Client: The target is the beta-lactamase hydrolase-like protein phosphatase-like domain-containing protein.

Target sequence: MDIRQITPTYAVSPQIDPEDLAALAQAGFTTIINNRPCSEIPPSHQVDAMQIAADAAGLTFVVLPATHATLTPNLAAQQKQACAKSDGPVLAYCASGTRCTIIWAMMQVGVMSADDIVQTAADHGYDLRAMRDQLDALKNG

Starting minibinder: PSKKEIKMIEKGYKEFDEVFDDLIKNGEKMSPKELEKKFERLFELMDKYRNLLSTLALFKYADLLEYFLKKYGTEEQMKKFKEVIRR

Consultant: Every structure and binding outcome here is computed rather than measured.

Client: What does the first step, Phe59→Leu in the binder, do?

Consultant: Predicted affinity is higher, and this becomes the template, the design that further swaps build on. Phe59, on helix 3, lies against the target's Ile102, Leu128, Ala130 and Met131. Leucine keeps only Ile102, and the binder's Asp63 loses a hydrogen bond to target Thr98. The contacts don't explain the gain, though a smaller side chain may fit this nonpolar patch more easily.

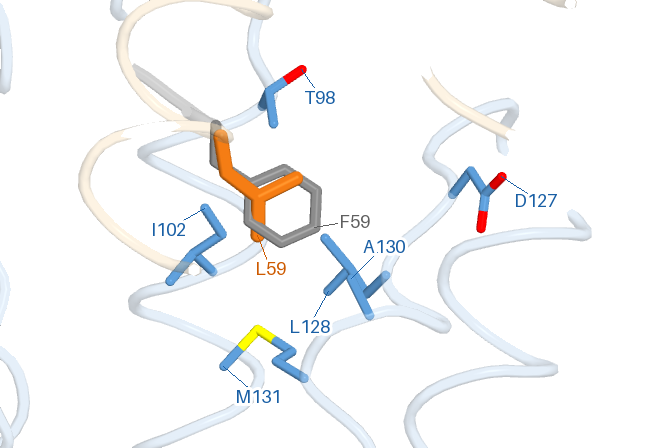
Phe59→Leu, with the old side chain gray, the new one orange, and target residues including Ile102, Leu128 and Met131 blue. Here and below, any dashes link polar atoms that lie close in one sampled model; only those that persist from model to model count as bonds in the text.

Client: What about Thr55→Ala?

Consultant: That variant is expected to be a weaker binder, so the template stays. Thr55, on helix 3, rests against the target's Ala130 and Met131, and with alanine the binder has no reliable placement. Trimming the side chain may remove packing that this template needs.

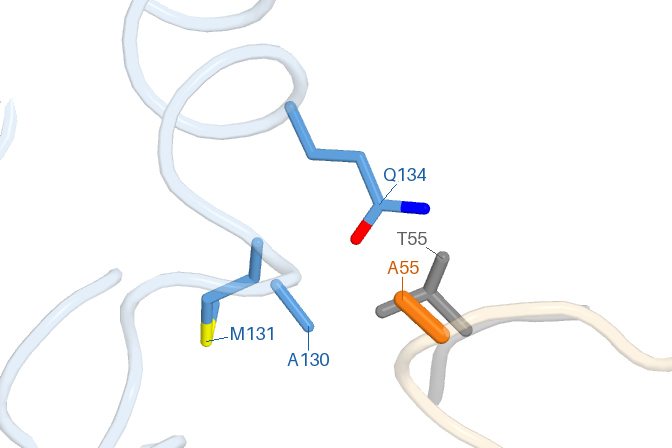
Thr55→Ala beside target Ala130, Met131 and Gln134.

Client: And Glu66→Asp?

Consultant: It is less likely to bind, by the model, and isn't kept. Glu66, on helix 3, touches target Ser96. The shorter aspartate adds a hydrogen bond to it, and binder Asp63 gains hydrogen bonds to target Ser96 and Thr98. However, binder Tyr67 loses its backbone hydrogen bond to Ser96, which may matter more than the additions.

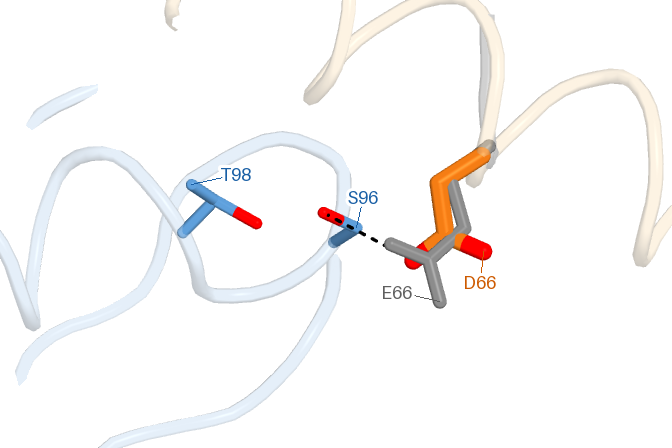
Glu66→Asp beside target Ser96 and Thr98.

Client: How does Ile24→Lys fare?

Consultant: Predicted affinity is far lower, so isoleucine stays. From helix 1, Ile24 leans on target Glu40. Lysine might seem a natural partner for that acid, but no dependable complex emerges. The contact probably relies on nonpolar packing along the glutamate's carbons.

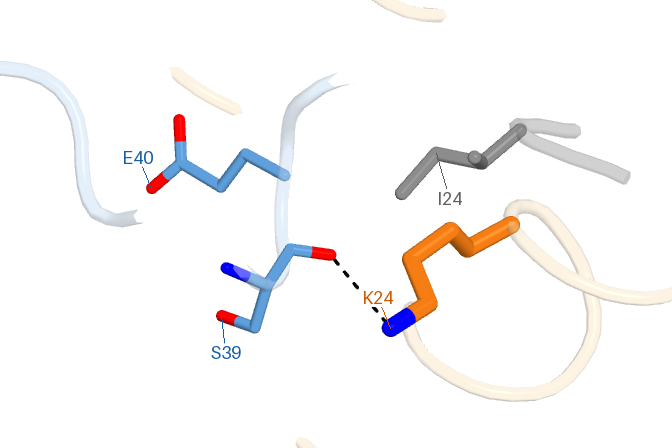
Ile24→Lys near target Ser39 and Glu40.

Client: What happens with Leu59→Lys?

Consultant: The swap is predicted to be very damaging and is dropped. Leu59 contacts target Ile102, whereas the lysine variant cannot be placed with confidence. Burying a charge in that nonpolar patch is the likely cost.

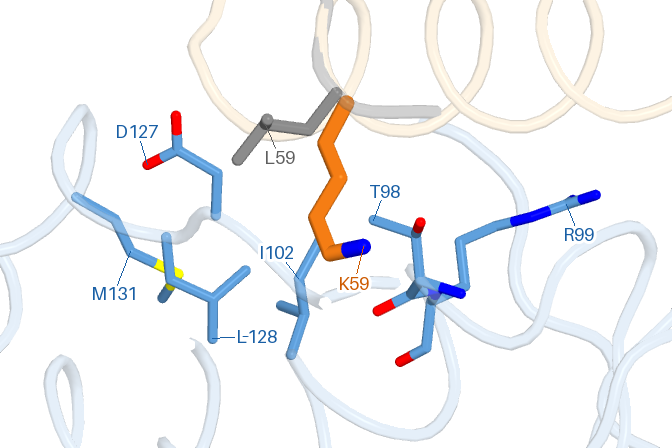
Leu59→Lys, overlaid on the earlier design's pose, near target Ile102, Leu128 and Met131.

Client: And Arg86→Lys?

Consultant: By the model, it is much less likely to bind, and the template is unchanged. Arg86, on helix 4, sits near another positive charge, target Arg129. Lysine keeps that charge, yet the binding arrangement becomes uncertain. The contacts don't account for so large an effect.

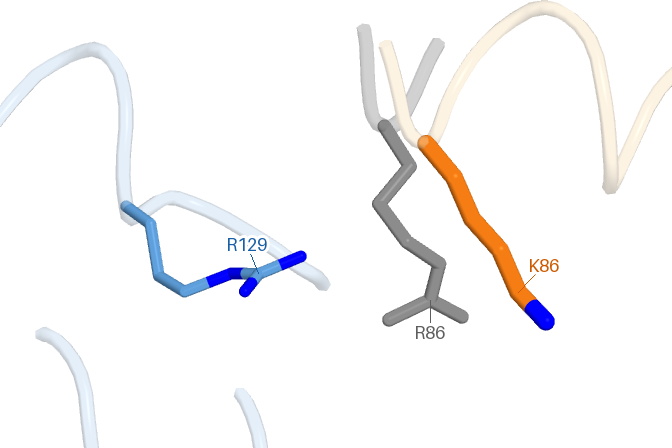
Arg86→Lys near target Arg129.

Client: What comes of Thr55→Ala/Lys60→Tyr/Leu64→Ile?

Consultant: This is expected to be a much stronger binder, and it becomes the template. All three swaps lie on helix 3. Ala55 keeps target Ala130 but gives up Met131. Tyr60 meets the target's Thr67, His68 and Arg99, as lysine does, and Ile64 adds target Arg99 to leucine's contact with Glu40. Elsewhere, binder Leu56 reaches target Gln134, and binder Tyr67 reaches target Arg36.

Tyrosine may help by removing a positive charge beside Arg99, but this step alone cannot divide the credit. Ala55, unfavorable by itself earlier, is carried forward with the others.

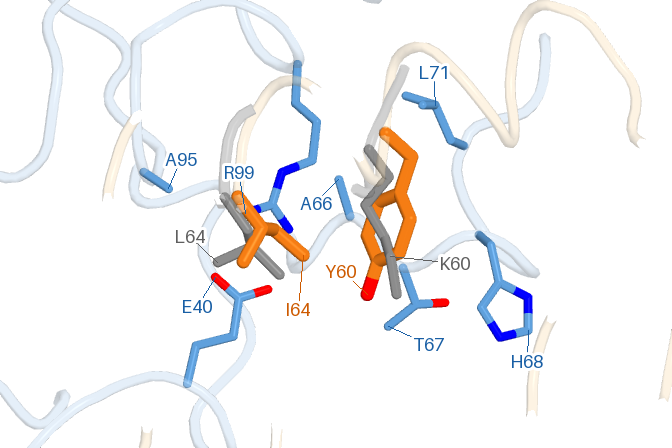
Lys60→Tyr/Leu64→Ile among target Glu40, Thr67, His68 and Arg99.

Client: How about Ile24→His/Leu56→Ser/Asp63→Trp?

Consultant: Predicted affinity is much lower, and none of these is kept. In the template, Ile24 touches target Glu40, and Leu56 lies against target Ile102, Met131 and Gln134. Asp63, on helix 3, hydrogen-bonds to the target backbone at Ser96, Gly97 and Thr98 and forms a salt bridge with Arg99. The variant has no convincing bound position. Tryptophan cannot reproduce that polar network, though the other swaps may share the blame.

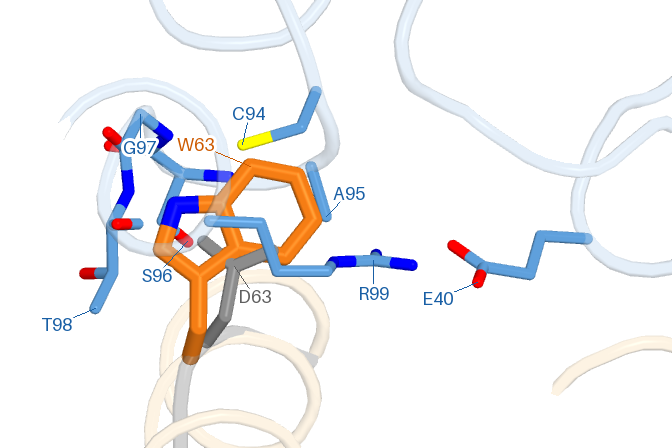
Asp63→Trp, overlaid on the earlier design's pose, beside target Ser96, Gly97, Thr98 and Arg99.

Client: What does Leu59→Phe do on this template?

Consultant: It is predicted to be strongly damaging, so leucine remains. Leu59 touches target Ile102 and Met131. The ring also reaches Thr98, Asp127, Leu128 and Ala130, while binder Tyr67 loses target Arg36. This agrees with the first step: more contacts need not mean a better fit, and the bulk may nudge the helix out of position.

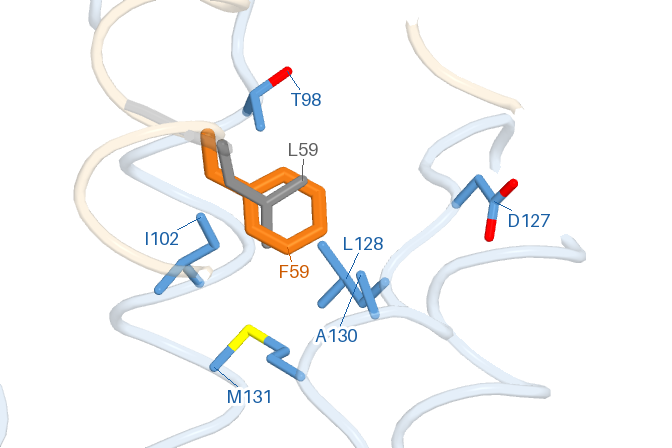
Leu59→Phe among target Ile102, Asp127, Leu128, Ala130 and Met131.

Client: And Leu56→Trp/Leu59→Phe/Ile64→Leu?

Consultant: That combination is far less likely to bind, by the model, and is set aside. The template's Leu56 and Leu59 share target Ile102 and Met131, while Ile64 meets target Glu40 and Arg99. No trustworthy complex is predicted after the swaps. Two aromatic rings may crowd the same patch, but their effects can't be separated from that of Leu64.

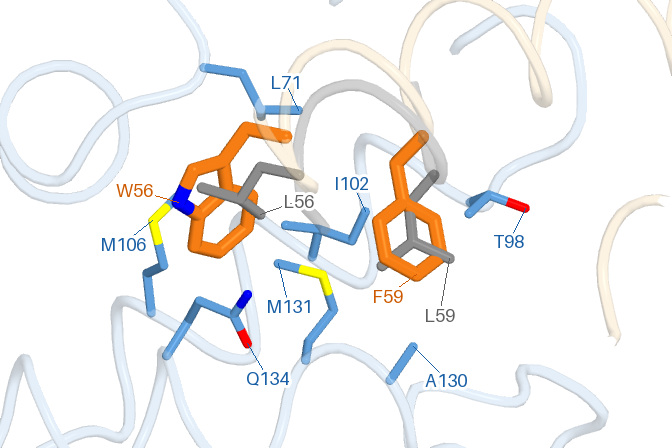
Leu56→Trp/Leu59→Phe near target Leu71, Ile102, Met131 and Gln134.

Client: What about Asp63→Phe alone?

Consultant: A much weaker binder is expected, so aspartate stays. Phenylalanine's side chain can neither hydrogen-bond to the target backbone from Ser96 to Thr98 nor form a salt bridge with Arg99, and the model cannot settle on a placement. This single swap supports the idea that the site needs a small, negatively charged group.

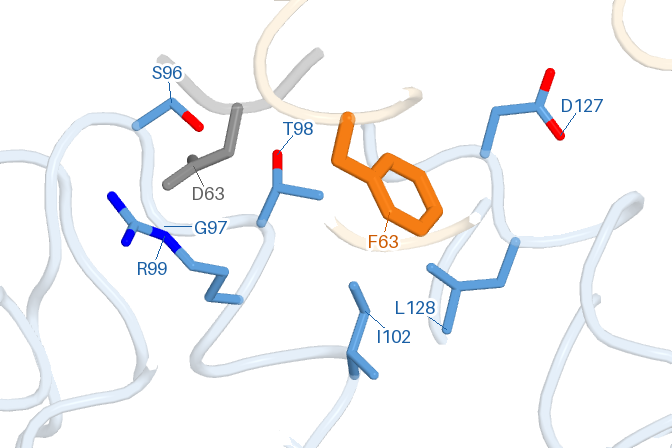
Asp63→Phe beside target Ser96, Gly97, Thr98 and Arg99.

Client: How does Tyr13→Val/Ala55→His/Glu66→Tyr turn out?

Consultant: Together they are predicted to be highly damaging, and the template holds. Tyr13, Ala55 and Glu66 touch the target's His68, Ala130 and Ser96, respectively. The variant's position is too uncertain to assign contacts. The rings at 55 and 66 might crowd the interface, but no individual cause is established.

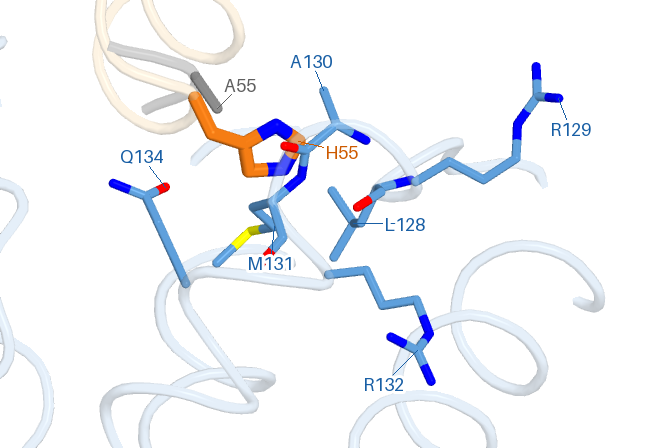
Ala55→His, overlaid on the earlier design's pose, near target Arg129, Ala130 and Met131.

Client: And Tyr13→Leu?

Consultant: It is predicted to be tolerated, with about the same affinity, so the template keeps tyrosine. Either side chain reaches from helix 1 to target His68, which suggests that this contact needs neither the aromatic ring nor its hydroxyl.

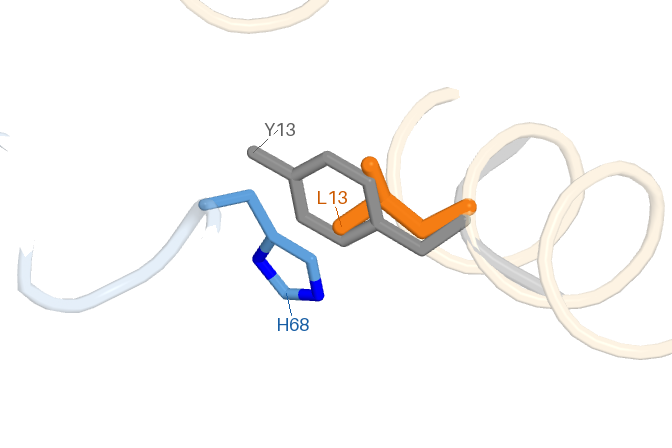
Tyr13→Leu beside target His68.

Client: What does Ile64→Leu do by itself?

Consultant: Predicted affinity is far lower, and isoleucine is retained. Ile64 sits against target Glu40 and Arg99, which leucine only grazes. Binder Asp63 gains a hydrogen bond to target Ser96 but loses contact with Ala95, and both it and binder Tyr67 lose their backbone hydrogen bonds to Ser96. Branching close to the backbone seems to help seat the helix. This reversal isolates one of the three swaps adopted together and shows that it matters in this template.

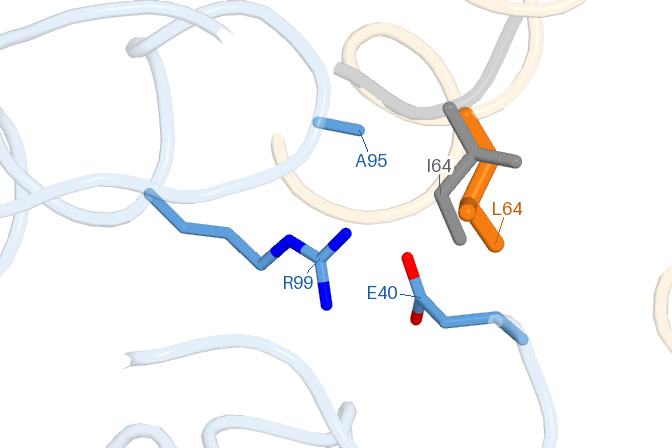
Ile64→Leu near target Glu40, Ala95 and Arg99.

Client: How about Glu66→Ser?

Consultant: The model makes it much less likely to bind, so glutamate stays. Serine hardly reaches target Ser96, where glutamate packs. Binder Asp63 again gains a hydrogen bond to Ser96, while it and binder Tyr67 lose their backbone bonds to that residue. Together with the aspartate result, this suggests that length matters at position 66.

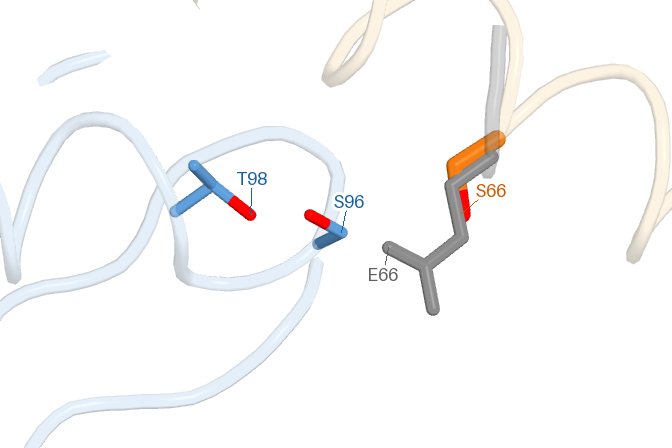
Glu66→Ser beside target Ser96 and Thr98.

Client: And Ile24→Tyr/Leu56→Trp/Ile64→Met?

Consultant: This is expected to be a far weaker binder and isn't carried forward. It replaces both isoleucines that touch target Glu40, along with the leucine against target Ile102, Met131 and Gln134, and yields no credible bound arrangement. The larger or longer side chains may fit poorly, though none of these swaps is tested alone.

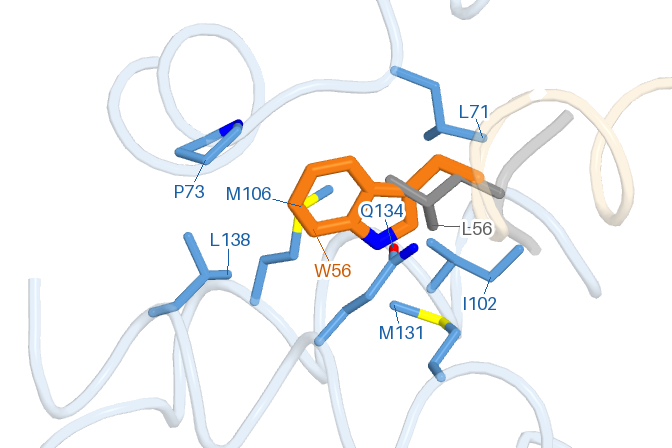
Leu56→Trp among target Leu71, Ile102, Met131 and Gln134.

Client: Which design is best overall?

Consultant: The template from the seventh step, which carries Thr55→Ala/Phe59→Leu/Lys60→Tyr/Leu64→Ile. Its predicted affinity is far higher than the starting design's, and its interface is modelled with confidence.

Final sequence: PSKKEIKMIEKGYKEFDEVFDDLIKNGEKMSPKELEKKFERLFELMDKYRNLLSALALLYYADILEYFLKKYGTEEQMKKFKEVIRR

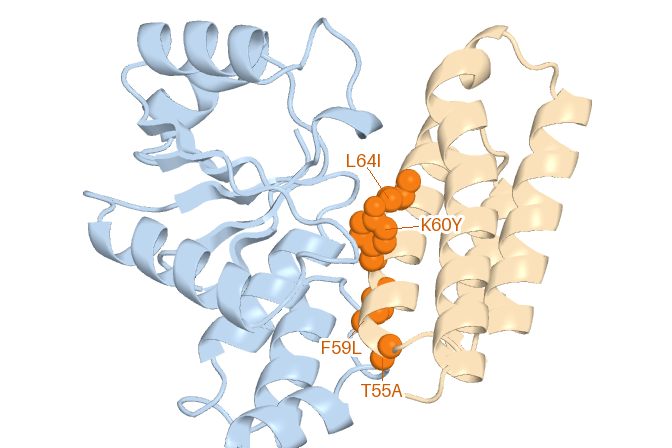
The whole final complex, with the target pale blue, the binder pale orange, and side chains that differ from the start as orange spheres.

Client: So what does this target want from a binder?

Consultant: The predictions favor an interface carried by helix 3, with Asp63 facing the target backbone from Ser96 to Thr98 and pairing with Arg99. Beside it, they favor the beta-branched Ile64 and the long Glu66, which appear to preserve binder Tyr67's backbone hydrogen bond to target Ser96.

Against the target's Ile102 and Met131, they prefer a medium aliphatic side chain, leucine, at binder position 59. The binder's Ala55, Leu56 and Tyr60 belong to the best combination, though their separate benefits are unproven. Outside helix 3, the predictions favor keeping Ile24 and Arg86, while position 13 accepts tyrosine or leucine.

In the binder, they argue against aromatic rings at 63, phenylalanine or lysine at 59, leucine at 64, shorter side chains at 66, and lysine at 24 or 86. Tryptophan at 56 is also suspect, although it appears only alongside other swaps.